Substitutions in a nanobody against an NTF2 family protein

The starting design was a nanobody (VHH) modelled against a nuclear transport factor 2 (NTF2) family protein from an Acidimicrobiia bacterium. No binding measurements enter these notes; every structure and outcome is a prediction.

Target: MAAHVSDDFSNEHTSALGSPSRGKAAYQERLADFLATFSGLTYEAADIIVEGDRAVAAYVMRARVDGTPIEIQGIMRLTIRGGLIERRVDYFDSLTFLRQTGQA

Starting design: QVQLQESGGGLVQAGGSLRLSCAVSGIRVSLALVYWYRQAPGKQRELVAIIHVNGGTKYADSAKGRFTISRDNTKNTVYLQMDNLKPEDTAVYYCNANLMFTDYWGQGTQVTVSS

Here is the predicted structure of the unmutated complex.
Amino acid sequence: MAAHVSDDFSNEHTSALGSPSRGKAAYQERLADFLATFSGLTYEAADIIVEGDRAVAAYVMRARVDGTPIEIQGIMRLTIRGGLIERRVDYFDSLTFLRQTGQA
Amino acid sequence: QVQLQESGGGLVQAGGSLRLSCAVSGIRVSLALVYWYRQAPGKQRELVAIIHVNGGTKYADSAKGRFTISRDNTKNTVYLQMDNLKPEDTAVYYCNANLMFTDYWGQGTQVTVSS
């Protein structure tokens, strides 16, 4: 079951705009470019583990990159506050991504 | 191994020009959000320019009208053309690429602008 993200949502990233910063605006900019790269993006949860305000979801991510279909198994770690996702960290095998997209 | 390697820095007189290159290996630069940052001694790292996956660009106020970010997908390289350089542009310049929310950094190239 997908949760809504909060207005102060963060995805743990290094700083992007001059000074180190996190926030919805910086995330939205990176998300826009991410969605431009990964078209038709879907996530299918294979397993979900919940403890308190934290959740871990094992997933299969499917998308197209330059028209090439990709399928990536990964894990997302979520912090949930007030029924919203406050923080998301993704872990995936980057070699699998690079091989499927022909990058070397 | 993803690698970003900056080059093209050096010493230049005020009013001069330099073209920085960020050569990328291990990922296709066309799939990434790419930034140029700079850091002068004793100052925080600051954004200079952005090039988006779709080719759109953004600039810090200090760079507008003087600097141009561009990308050559066949060479897998991002450039920063810096014109009308001023002493306050003196800094180490870094390129940064973000793909799948992962940041990759170069080691930087020194730009020194003398009066």

Numbering is sequential along each chain, not by an antibody scheme. In CDR3, the binder's L99, M100 and F101 rested on a largely hydrophobic target surface including F34, F38, M61, F92 and F97, while N98 lay against target R30. In CDR2, H52 and V53 hydrogen-bonded to the target's helical D33. In CDR1, R28 reached target D66, T101 and Q103, L31 met T37 and V65, and L33 touched R30 and D33. Each variant was made from, and compared with, the best design so far, called the incumbent.

1. L99->I, in CDR3, reduced predicted binding. The leucine had packed against target F38 and F97, and the variant could not be placed with confidence. Isoleucine is equally hydrophobic but branches nearer the backbone, so shape probably mattered here. The starting design remained the incumbent.

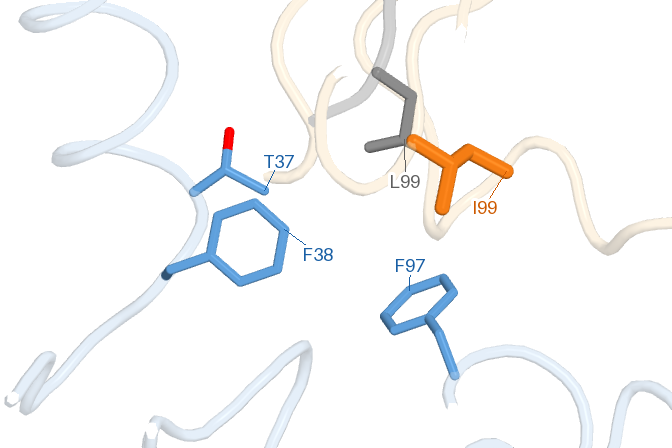
L99->I near target T37, F38 and F97, with the old side chain gray, the new one orange and target residues blue. Dashes in these pictures mark polar contacts in a single prediction; the discussion ignores those that don't recur across predictions.

2. With N98->D, in CDR3, predicted affinity increased. Asparagine had only rested against target R30; aspartate kept that packing and added a salt bridge. The pose shifted, with binder F101 gaining a backbone hydrogen bond to target R30 and binder D103 a salt bridge to R22. A negative charge of nearly the same shape apparently suited the neighboring arginine. This variant became the incumbent.

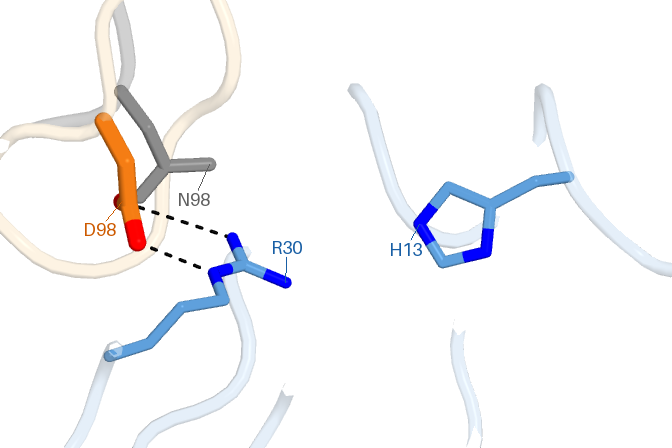
N98->D with target H13 and R30.

3. The CDR3 substitution F101->L ranked lower and was dropped. The ring had lain against target R30, L31 and F34, and no reliable pose emerged without it. Leucine, smaller and not flat, probably filled this space less well.

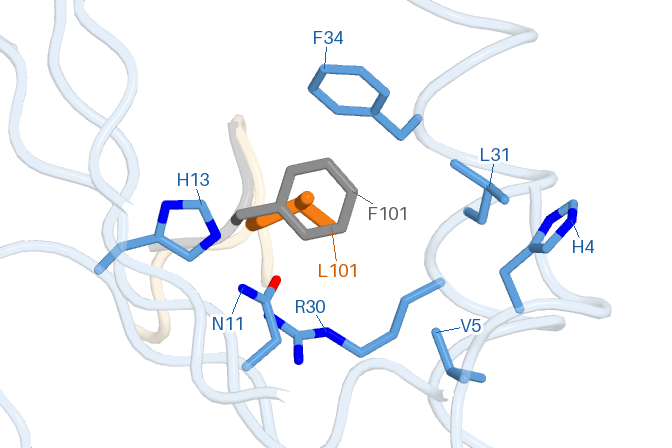
F101->L among target residues including R30, L31 and F34.

4. V53->R, in CDR2, sharply reduced predicted binding. Valine had packed against target D33 and hydrogen-bonded to it through the backbone. An arginine might have paired with that acid, but the variant's placement was uncertain, and the long side chain may not have fitted so close to the helix. Valine stayed.

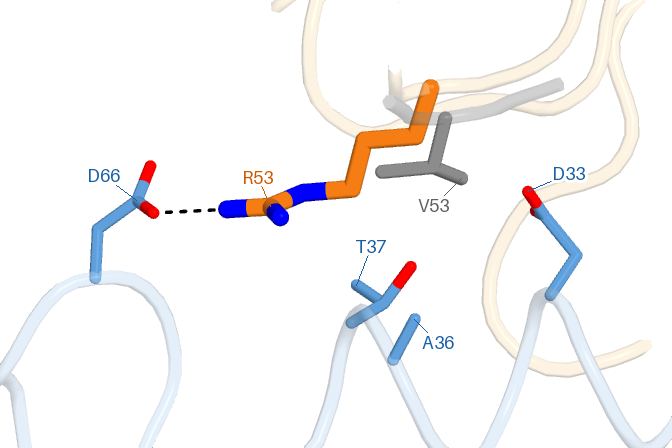
V53->R with target D33, A36, T37 and D66.

5. For R28->N/F101->W, in CDR1 and CDR3, predicted affinity was much lower. Binder R28 had hydrogen-bonded to the backbone of target T101 and held Q103 by packing and through its own backbone, while F101 lay against target R30, L31 and F34. No dependable pose was found, and this variant alone could not show which substitution was responsible. The pair was discarded.

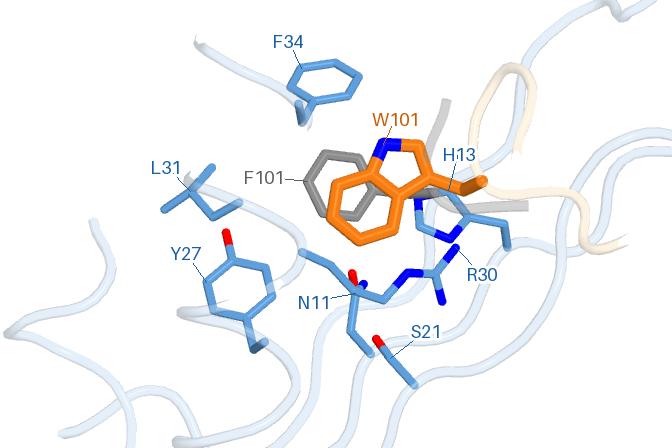
F101->W among target residues including Y27, R30, L31 and F34.

6. R28->W/M100->I, also in CDR1 and CDR3, ranked far lower and was not kept. Besides replacing the arginine at target T101 and Q103, it exchanged a flexible methionine, nestled among target F38, M61, I72, F92 and F97, for a shorter, branched residue. Either could have unsettled the complex, which was not confidently modelled.

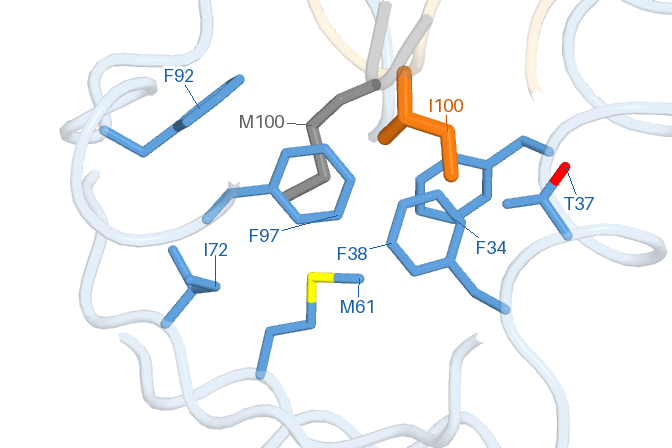
M100->I, laid onto the earlier design's pose, with target residues including F38, M61, I72, F92 and F97.

7. Predicted affinity decreased steeply with R28->F alone, in CDR1. A phenyl ring cannot donate arginine's hydrogen bond to the backbone of target T101, and this incumbent may have depended on it, though there was no trustworthy pose to inspect. Arginine was retained.

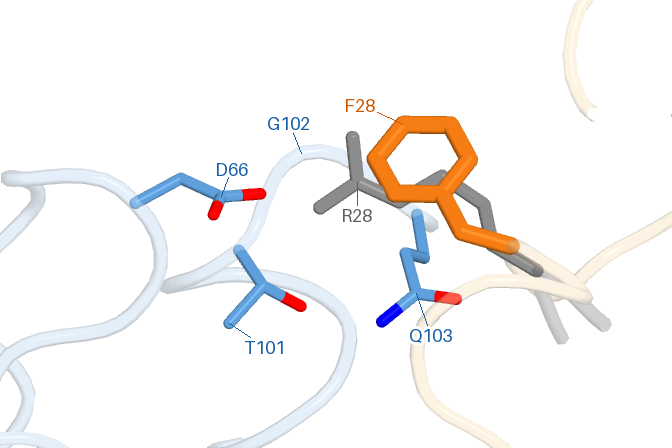
R28->F with target D66, T101, G102 and Q103.

8. H52->R, in CDR2, greatly reduced predicted binding. Histidine had both packed against and hydrogen-bonded to target E29 and D33. Arginine complements those acids in charge, yet the variant found no convincing placement, suggesting that the compact ring's geometry counted for more. Histidine stayed.

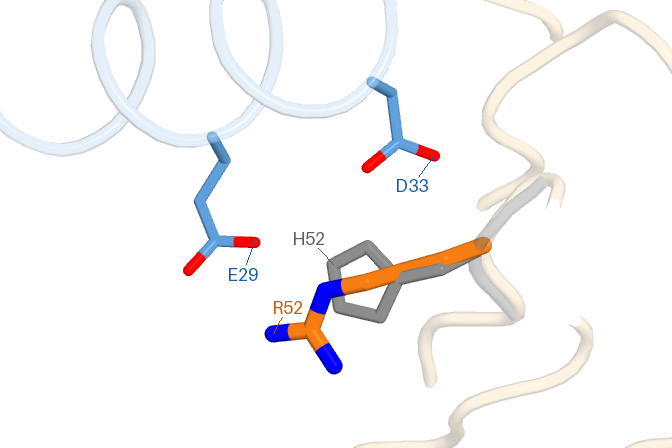
H52->R, laid onto the earlier design's pose, with target E29 and D33.

9. F101->W by itself, in CDR3, improved predicted binding. Tryptophan kept the packing against target R30, L31 and F34 and extended it to Y27, although the backbone hydrogen bond to R30 was absent from this model. Binder D103 also gained packing and a hydrogen bond with target S19. Given the leucine result, the site seemed to favor a large aromatic ring, and the loss in variant 5 now pointed toward R28->N. This variant became the incumbent, carrying N98->D/F101->W.

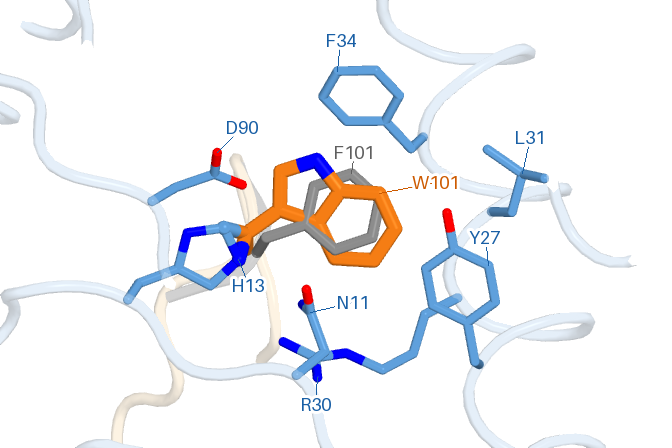
F101->W with target residues including H13, Y27, R30, L31 and F34.

10. R28->Y/T102->S, in CDR1 and CDR3, ranked much lower. In this incumbent, binder R28 formed a salt bridge with target D66 as well as holding T101 and Q103, whereas binder T102 only grazed target H13, R30, F92 and S94. The arginine had more to lose, but the pose was too uncertain to divide the blame. Neither substitution was kept.

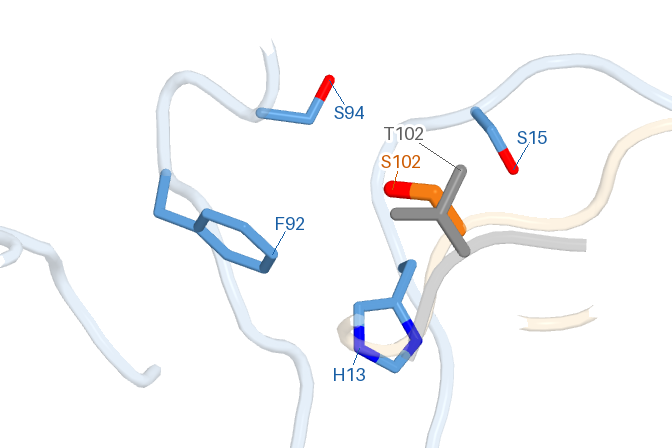
T102->S with target H13, S15, F92 and S94.

11. With R28->Y/D98->N, in CDR1 and CDR3, predicted affinity was far lower. The pair removed the charges behind the salt bridges to target D66 and R30, and no reliable pose resulted. Returning to asparagine plausibly undid the gain of variant 2, but its share was not isolated. The incumbent stood.

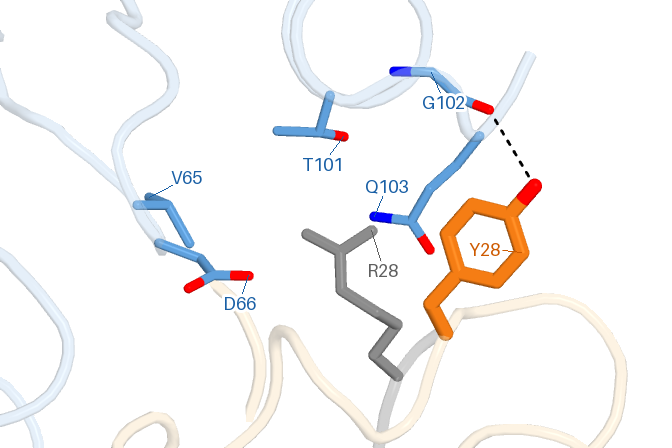
R28->Y with target V65, D66, T101, G102 and Q103.

12. R28->Y on its own, in CDR1, also cut predicted affinity sharply. The complex again could not be modelled with confidence, so this substitution was enough to account for the previous two losses. The incumbent apparently relied on arginine's links to target D66 and T101, and it kept that residue.

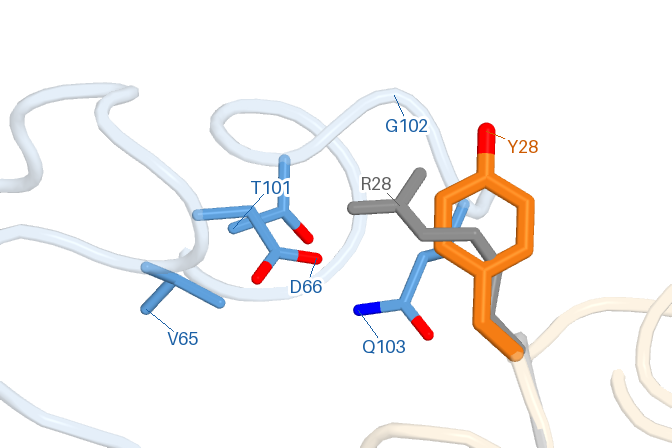
R28->Y beside target D66 and residues T101 to Q103.

13. N54->R, in CDR2, left predicted binding essentially unchanged. Asparagine had made no lasting contact; arginine packed against target A36, as did the binder's neighboring V53. Touching a small, exposed side chain probably added little, and the variant was not adopted.

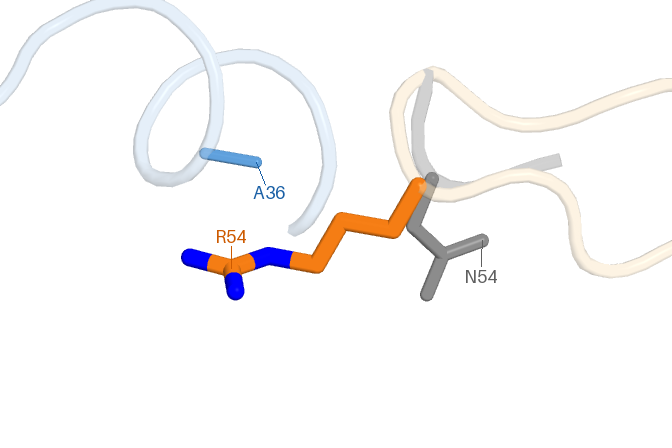
N54->R with target A36.

14. L33->G/N54->R, in CDR1 and CDR2, ranked higher. Binder L33 had packed against target R30 and D33, while glycine only brushed D33. Binder R54 and V53 again met target A36. Since N54->R alone had been neutral, the gain seemed to require the glycine, perhaps because removing hydrophobic bulk beside charged residues eased the fit. L33->G was never tested alone, so the two may have cooperated. Both entered the new incumbent.

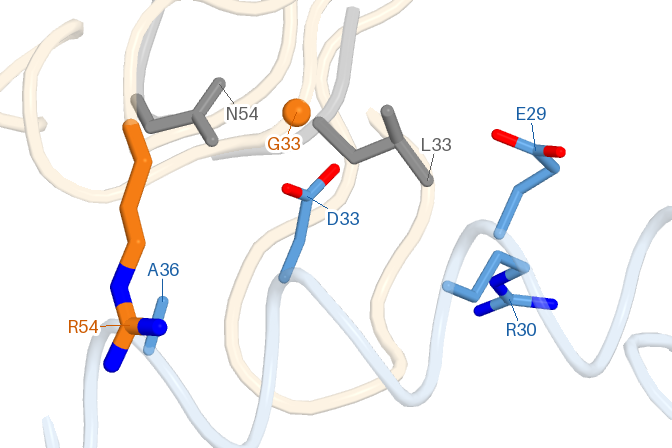
L33->G/N54->R with target E29, R30, D33 and A36.

15. Predicted affinity was about the same with S30->R/T57->L, in CDR1 and CDR2. Neither original residue had touched the target consistently. The binder's new R30 formed a salt bridge with target D66, while L57 still found no regular partner. The pair was not carried forward.

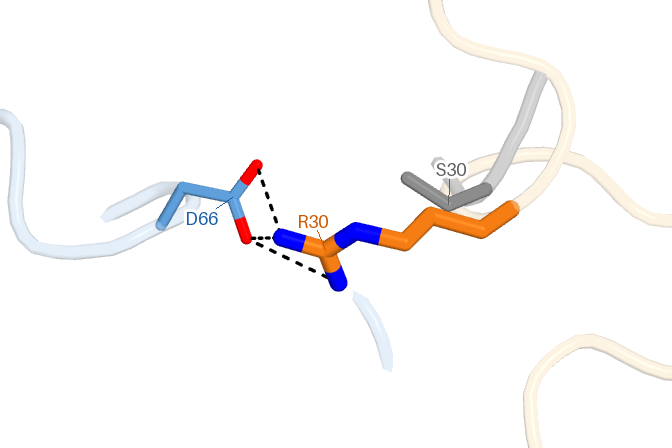
S30->R with target D66.

16. R28->Y, in CDR1, this time left predicted binding roughly unchanged. Tyrosine gave up the salt bridge to target D66 and the hydrogen bond to T101, but bonded to the backbone of G102 and preserved the contacts with Q103. Binder Y35 also came to pack against target R30. The substitution that had been so costly in variant 12 was thus tolerated after L33->G/N54->R, possibly because a better fit elsewhere made the arginine less necessary. With no gain, R28 stayed.

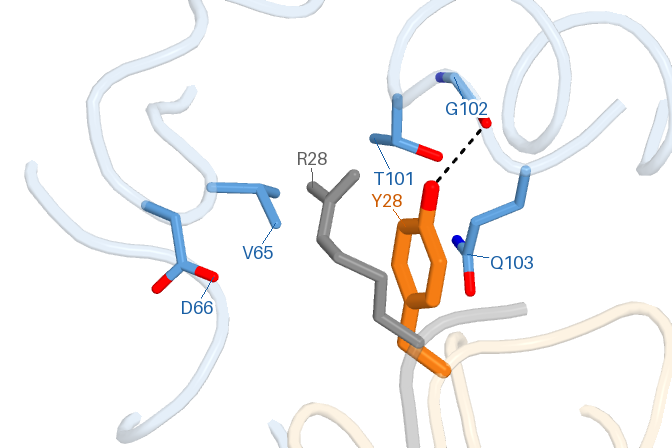
R28->Y near target V65, D66, G102 and Q103.

17. T57->L alone, in CDR2, ranked level with the incumbent and was set aside. Neither threonine nor leucine kept contact with the target, so the added hydrophobic surface presumably had nothing to rest against.

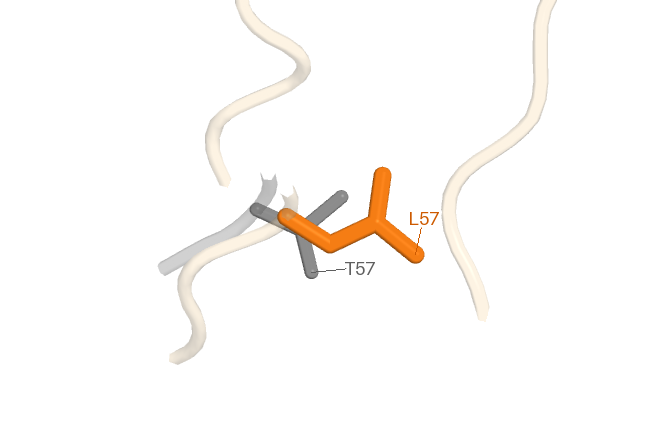
T57->L, with no target residue close enough to be drawn.

18. S30->R alone, in CDR1, made no clear difference to predicted affinity. Arginine again reached target D66, where serine had had no stable contact. In the incumbent that acid was already paired with binder R28, and another exposed salt bridge may have added little. Serine stayed.

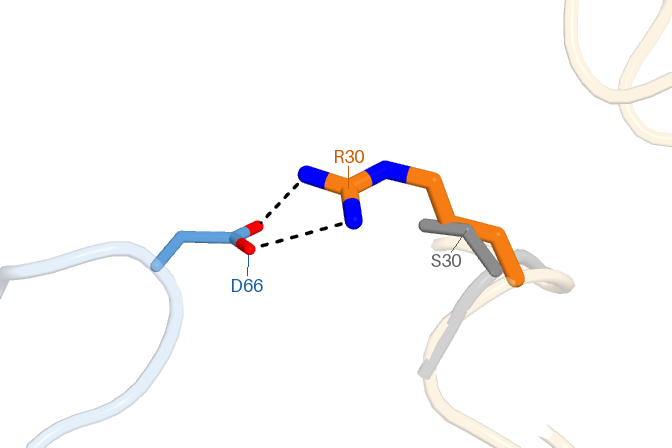
S30->R beside target D66.

The best design overall was variant 14, carrying L33->G/N54->R/N98->D/F101->W. It ranked far higher than the starting design, although its interface was predicted with only moderate confidence.

Final design: QVQLQESGGGLVQAGGSLRLSCAVSGIRVSLAGVYWYRQAPGKQRELVAIIHVRGGTKYADSAKGRFTISRDNTKNTVYLQMDNLKPEDTAVYYCNADLMWTDYWGQGTQVTVSS

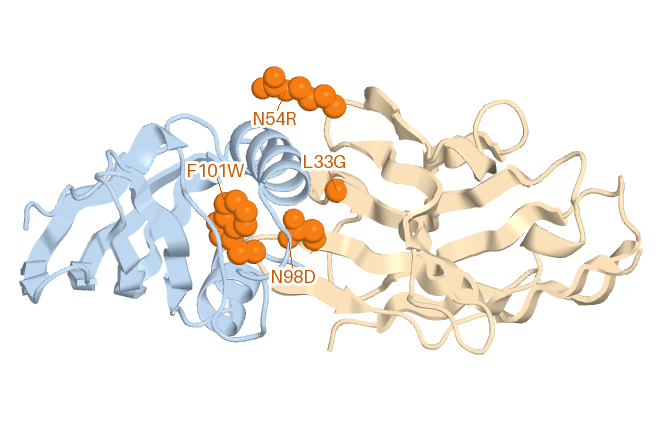
The final complex, with the target pale blue, the binder pale orange and side chains differing from the start as orange spheres.

The predictions favored a hydrophobic CDR3 core bordered by matched charges. Binder position 101 preferred a large aromatic against target Y27, R30, L31 and F34, with tryptophan above phenylalanine and leucine below it. Position 99 preferred leucine to isoleucine beside target F97. M100 sat among target F38, M61, I72, F92 and F97, though it was never varied alone. An acid at binder position 98 suited target R30, and binder D103 paired with target R22.

Along the target helix bearing E29 and D33, the predictions favored compact residues: the binder's H52 and V53, with glycine at 33 when accompanied by R54. Arginine at 52 or 53 was best avoided despite the nearby acids. At binder position 28, arginine was the safest choice for target D66, T101 and Q103, with tyrosine tolerated only in the final background. Extra charge at binder position 30 and hydrophobic bulk at 57 brought no predicted benefit.